Target, a group-specific protein from Lysinibacillus: MYSNTANMLKQTNNLINALKKLKQNLSFVKLYINSDRILAIYFLSNAYSDFNLFKTIYLSVTPGDQTIDKFLQEYEKFFVEVNKYLEVFNDDSVAEDRLHKEVLFAINELERYLLNLLDVYR

Starting design, a 69-residue minibinder: SIVWFDFFANLLKNLELIVKKGRDKEKAIEVTQYRFKKLGDEMTNEIIEYFKEEGELEVYDFLKDVKNL

Computed backbone of the complex, before any changes:
């Protein structure tokens, strides 16, 4: 078993890597949501898998971080809501764009938080 | 886990809706098959039966047919 500091450094890196994959997949969802709904659905399913990987890593090491808990709560709701925007007859692309921009902004903020946390453990 | 189930059930329903509207059926089938592989047989069957129990028989039929390909 590693020391608390060494383990936290490793797991913070794993969280950051999962978050980067999530961000990549959500960016592809945004790119394709209005031009190729099937491909957007493919990337959305991968994004949800990345989110669940992030959640699994977090819960396995040190649950109880209020910043991460808040992110997890908000973004499970996001994945349910985005399915509403992927329906064939939904053409409200402005609402979809705002949702994606707000989500990607929050992911960038969490990444910055995790990068700062990584510096603390170094 | 209920949020996880609802997400994938709704995602698979959206693929059926795309096929129902006459869009790229082969691509929708491929993405559905990919998702079934990632979910595994047990969860895939639970989602398929969920739609039967809810009376969404068009979704049920589509997913069942894709599962049997």
């Amino acid at each position: 078993m590693y020391s608390n500091t060494a383990n936290m450094l490793k797991q913070t890196n794993n969280l950051i890597n999962a978050l980067k994959k999530l961000k990549q997949n959500l960016s592809f969802v945004k790119l394709y949501i209005n031009s190729d709904r099937i491909l957007a659905i493919y990337f959305l399913s991968n994004a949800y898998s990345d989110f669940n990987l992030f959640k699994t890593i977090y819960l396995s090491v040190t649950p109880g971080d209020q910043t991460i808990d808040k992110f997890l709560q908000e973004y499970e709701k996001f994945f349910v809501e985005v399915n509403k925007y992927l329906e064939v007859f939904n053409d409200d692309s402005v609402a979809e764009d705002r949702l994606h921009k707000e989500v990607l902004f929050a992911i960038n903020e969490l990444e910055r938080y995790l990068l700062n946390l990584l510096d603390v453990y170094r | 886990s209920i949020v996880w189930f609802d997400f994938f059930a709704n995602l698979l329903k959206n693929l059926e809706l795309i096929v129902k509207k006459g869009r790229d059926k082969e691509k929708a089938i491929e993405v559905t098959q990919y998702r079934f592989k990632k979910l595994g047989d047990e969860m895939t069957n639970e989602i398929i039966e969920y739609f039967k129990e809810e009376g969404e028989l068009e979704v049920y039929d589509f997913l069942k047919d894709v599962k049997n390909l």

The site was a mostly helical surface of the target. One stretch ran from D36 and R37, past the hydrophobic I38, I41 and Y42, to S45, N46 and Y48, while a second contributed E76, F79, N83 and the loop residues L86 and E87. The binder's first helix lay across both stretches, and its second helix followed the target from D36 to N46. All structures and binding effects here were computed, not measured, and reflect how a predictive model rated the interface. Each mutant was built on and compared with the working design, meaning the best one up to that point.

The W4K mutant was predicted to bind far more loosely than the starting design. W4, early in the binder's first helix, had rested against target Y48 and shared a backbone hydrogen bond with it. With lysine there, the binder could not be placed reliably, suggesting that this version of the interface depended on the broad aromatic ring.

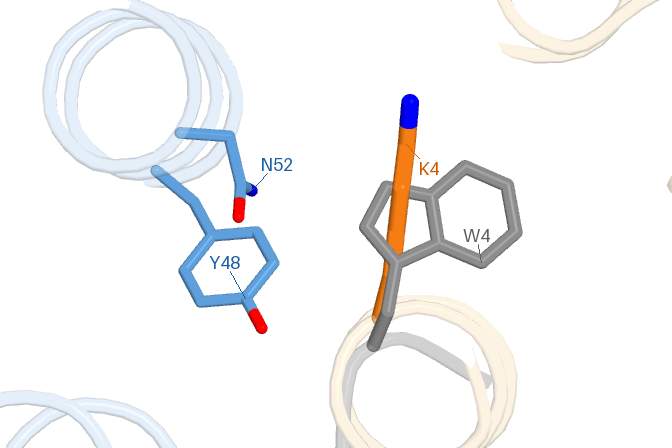
W4K with target Y48 and N52; close-ups show the old side chain in gray, the new one in orange and target residues in blue. Dashes in these pictures mark polar contacts in a single prediction; some don't hold up in repeat predictions, and the text doesn't count them.

Relative to the working design, L15H seemed to strongly disfavor the modelled complex. Binder L15 had made a hydrophobic contact with target I41, and the mutant had no dependable binding mode. A polar ring was probably a poor partner for that aliphatic side chain.

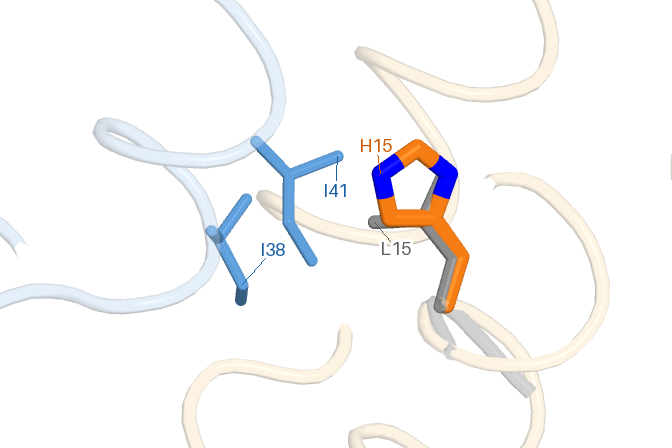
L15H with target I38 and I41.

The K27S mutant was assessed next, and its predicted binding was far worse. From the binder's second helix, K27 had formed a salt bridge with target D36 while lying against target I38. Serine was presumably too short for either role, besides lacking the charge, and the complex became uncertain.

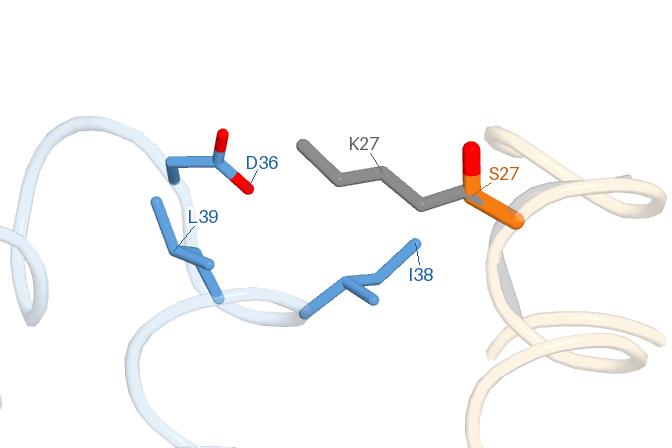
K27S with target D36, I38 and L39.

With F8L and K27F together, computed binding weakened sharply. The first change removed an aromatic partner of target Y48, and the second removed the charge facing target D36. No clear docking arrangement emerged, and the damage could not be divided between the two.

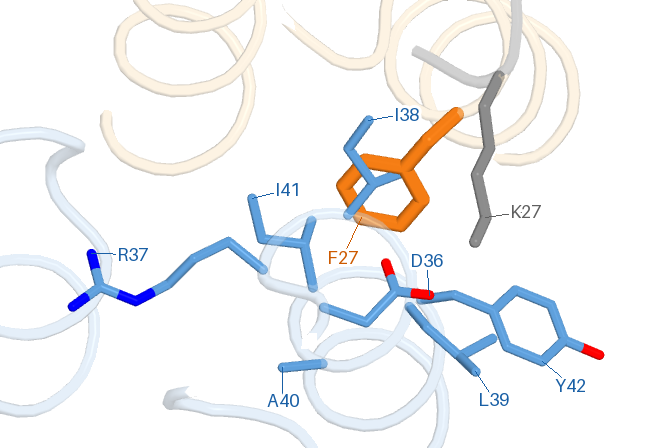
K27F with target residues D36 through Y42.

Mutant L11R behaved in the model as a severely compromised binder. L11, in the binder's first helix, had sat against target I41 and S45. A long, charged arginine probably could not be accommodated in this central spot, which would explain why the binder found no convincing position.

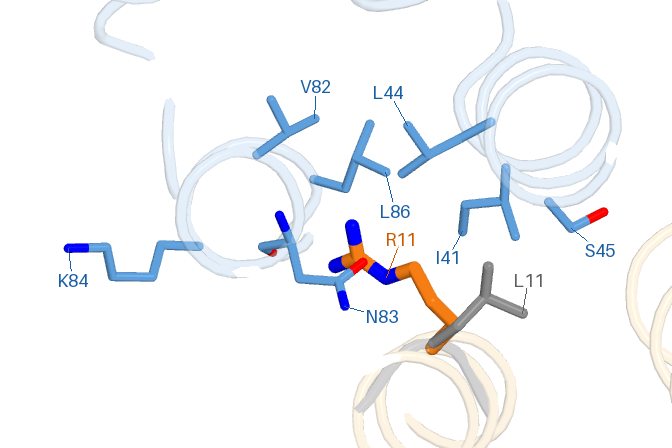
L11R with target I41, L44, S45 and N83.

When introduced into the binder's second helix, A28I greatly impaired predicted binding. The alanine had only grazed target I38, and the mutant gave no trustworthy complex. The branched isoleucine may have needed more room than that gap offered.

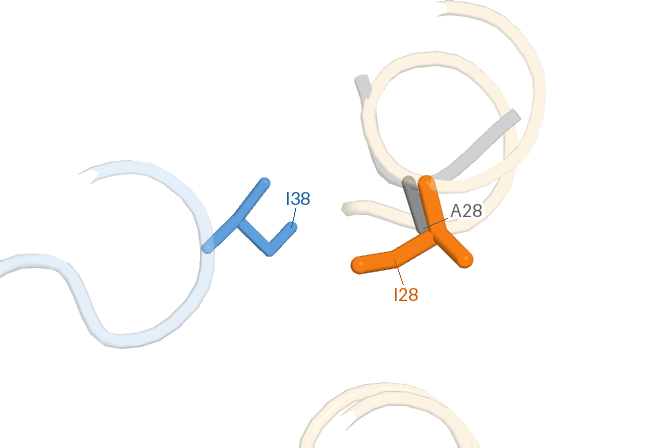
A28I with target I38.

The K21E and K27E double mutant was expected to bind more loosely than the working design. Binder K21 had only brushed target F89, whereas K27 had paired with target D36. Repulsion between the new E27 and that aspartate was a plausible cause, but the binder's placement was unresolved and neither change was tested alone.

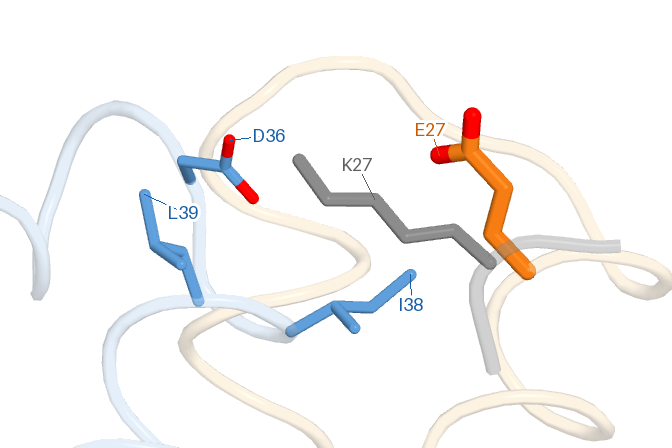
K27E with target D36, I38 and L39.

Compared with the working design, I18M was predicted to favor complex formation, and it was carried forward. Like the isoleucine, methionine at this first-helix position lay against target R37 and I38. Elsewhere, binder L17 gained contact with target E87 and binder R23 with target F89, while binder D24 eased away from target I38. The flexible, unbranched side chain may have let this end of the binder settle more comfortably.

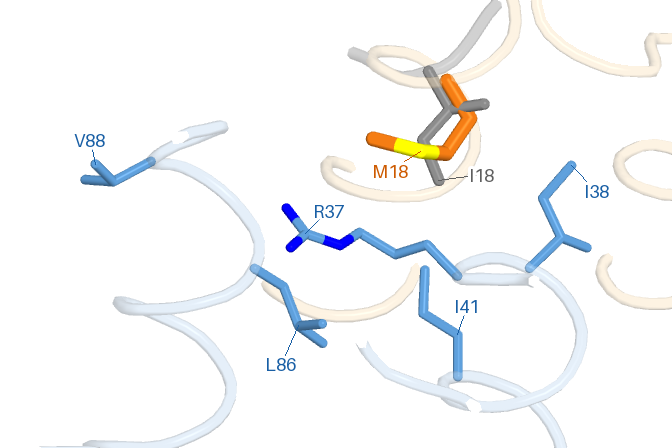
I18M with target R37, I38, I41 and L86.

W4K was then assessed in the design carrying M18, and its computed binding was about equivalent. Lysine kept the contact with target Y48 and added a backbone hydrogen bond to it, although binder R23 left target F89. The need for tryptophan thus appeared to depend on the rest of the interface. The working design retained W4.

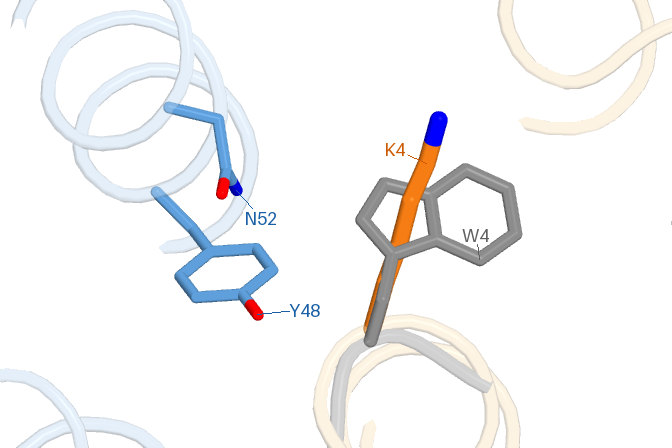
W4K in the M18 design, with target Y48 and N52.

With D24I, in the loop between the binder's first two helices, modelled binding fell steeply. Both side chains merely skimmed target I38, and the only contact lost was between binder R23 and target F89. The preceding mutant had lost that too without harm, so the contacts did not explain the drop.

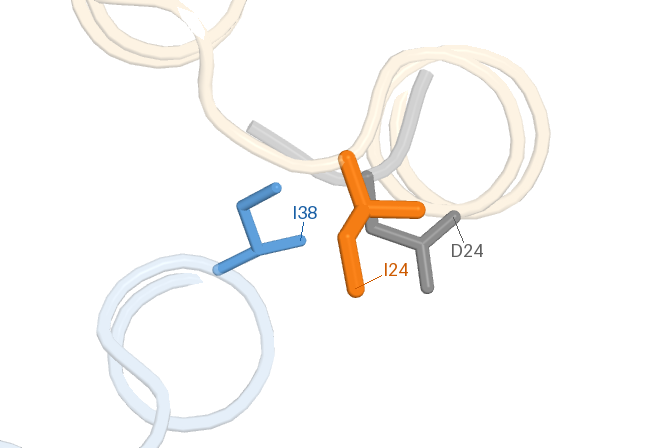
D24I with target I38.

Mutant L17H behaved in the prediction much like the working design and was not adopted. The leucine had leaned on target E87, which histidine hardly reached. That contact therefore seemed to contribute little.

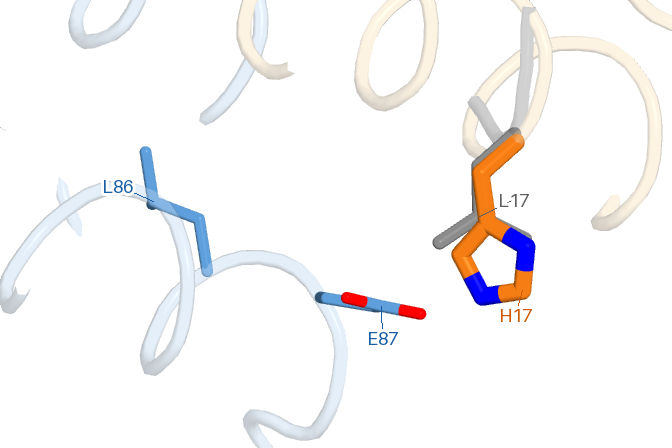
L17H with target L86 and E87.

When introduced together, L15I and K27R impaired predicted binding. Binder I15 still met target I41, and binder R27 kept the salt bridge to target D36. However, position 27 no longer lay against target I38, and binder R23 lost target F89. Preserving the charge was not enough in this pair, though either change could have been responsible.

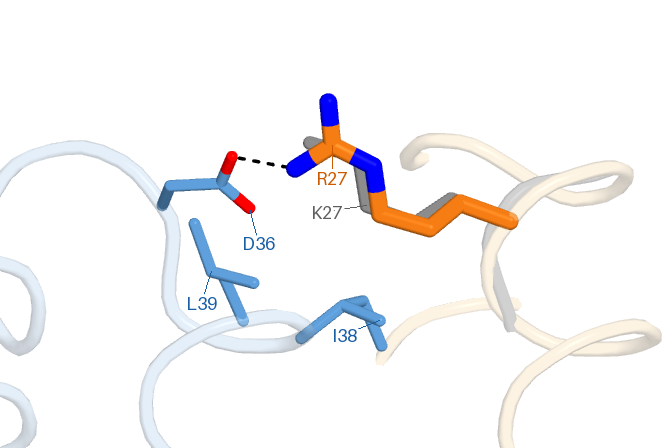
K27R with target D36, I38 and L39.

The R35H mutant was computed to be a looser binder than the working design. In the binder's second helix, R35 had hydrogen bonded to target S45 and N46, and histidine kept only the S45 bond. Binder V31 also lost contact with target Y42. New hydrogen bonds, from binder K38 to target S45 and S49 and through the backbone between binder W4 and target Y48, apparently did not make up for arginine's longer reach.

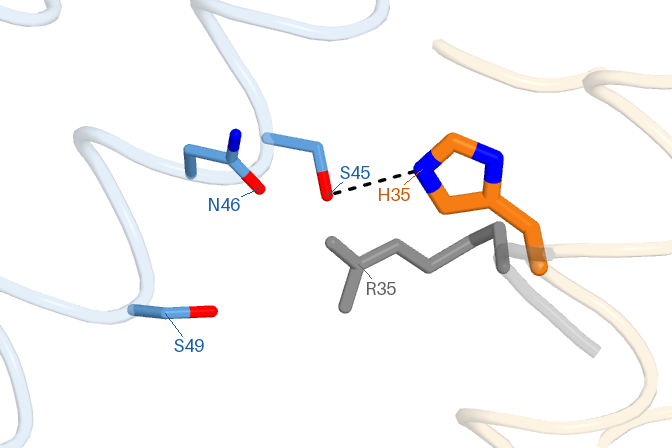
R35H with target S45, N46 and S49.

Relative to the working design, V3L with K21W seemed to strongly disfavor binding in the model. Binder V3 had touched target E76, and binder K21 by now rested on target F89. Added bulk at both ends of the first helix may have unseated it, but no reliable structure showed which change mattered.

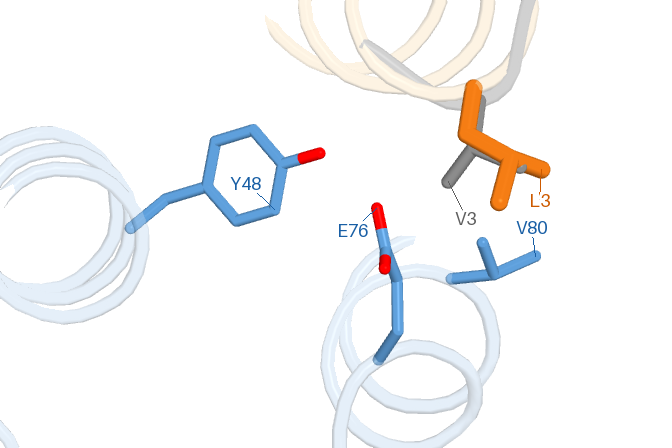
V3L with target Y48, E76 and V80.

The mutant combining F8D and R35T was judged far worse in predicted binding, with no well-defined complex. Aspartate put a charge where the phenyl ring had met target Y48, and threonine was probably too short to span target S45 and N46. Either loss might have been enough.

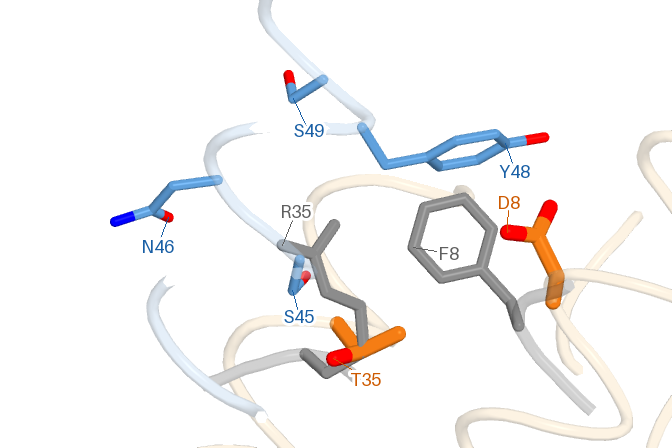
R35T and F8D with target S45, N46, Y48 and S49.

With M18E and R23S, predicted binding improved, and both entered the working design. Binder E18 stayed against target R37 and I38, loop position 23 traded target F89 for target I38, and binder L17 let go of target E87. Adding an acid and removing an arginine plausibly suited the positive charge of target R37, although the two effects were not separated.

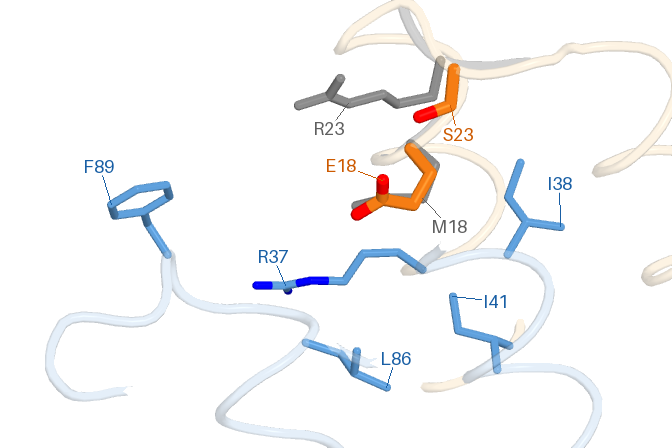
M18E and R23S with target R37, I38 and F89.

Mutant V31Q was modelled as a much weaker binder. V31, in the binder's second helix, had nestled against target I38 and Y42. The mutant could not be docked with confidence, perhaps because a longer, polar side chain fitted that hydrophobic patch poorly.

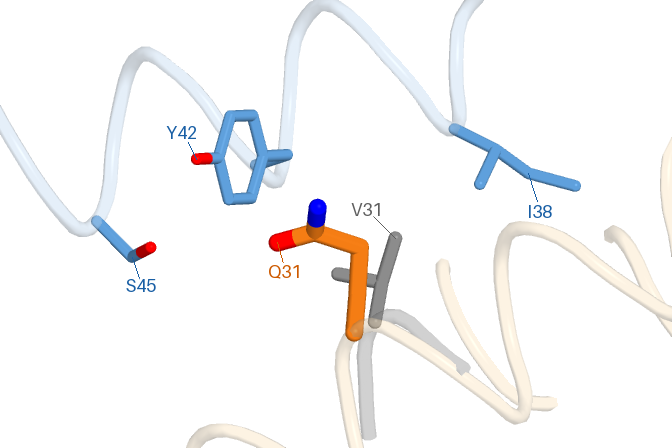
V31Q with target I38, Y42 and S45.

When introduced into the working design, L11T improved computed binding, and it was kept. Threonine exchanged leucine's contacts with target I41 and S45 for a hydrogen bond to target N83. Binder N14 now also bonded to target N83 and covered target I41, while binder R35 ceased packing against target S45 but kept its hydrogen bonds. Unlike arginine, a small polar residue seemed to fit here and to give its neighbor room.

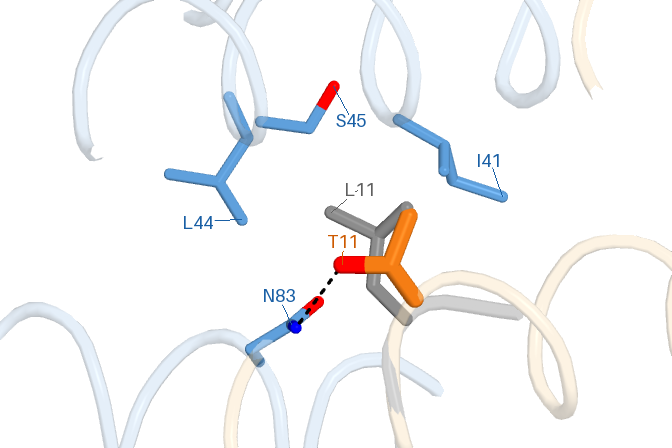
L11T with target I41, L44, S45 and N83.

The best design overall carried L11T, I18E and R23S relative to the start, and was predicted to bind far better, with a confidently modelled interface: SIVWFDFFANTLKNLELEVKKGSDKEKAIEVTQYRFKKLGDEMTNEIIEYFKEEGELEVYDFLKDVKNL

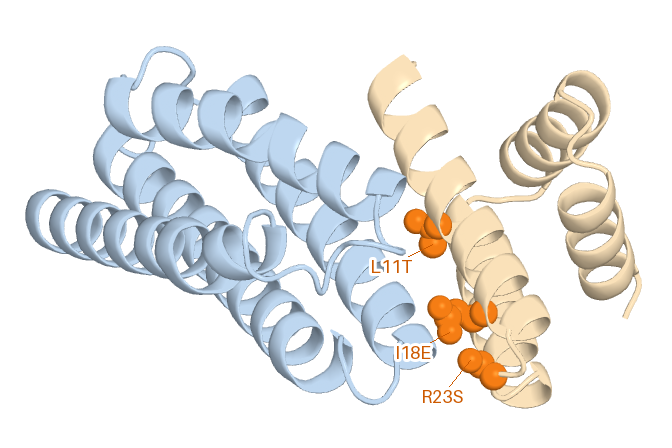
The whole final complex, with the target in pale blue, the binder in pale orange and side chains that differ from the start as orange spheres.

Taken together, the predictions favored a binder that covered the target's hydrophobic residues and matched the polar groups around them. Aromatic W4, F7 and F8 on the binder gathered around target Y48, although W4 was replaceable once M18 was present. Aliphatic L15 and V31 on the binder covered target I41, I38 and Y42, with a small A28 alongside. Binder T11 and N14 hydrogen bonded to target N83, and the long R35 reached target S45 and N46. In the final complex, binder K27 and E18 formed salt bridges with target D36 and R37 respectively, and both joined binder S23 against target I38.

On the binder, the predictions argued against a large charged residue at 11, extra bulk at 28, polar replacements such as histidine at 15 or glutamine at 31, isoleucine in place of the loop's D24, and shorter side chains at 35. Every mutant that replaced K27 was also predicted to bind less well.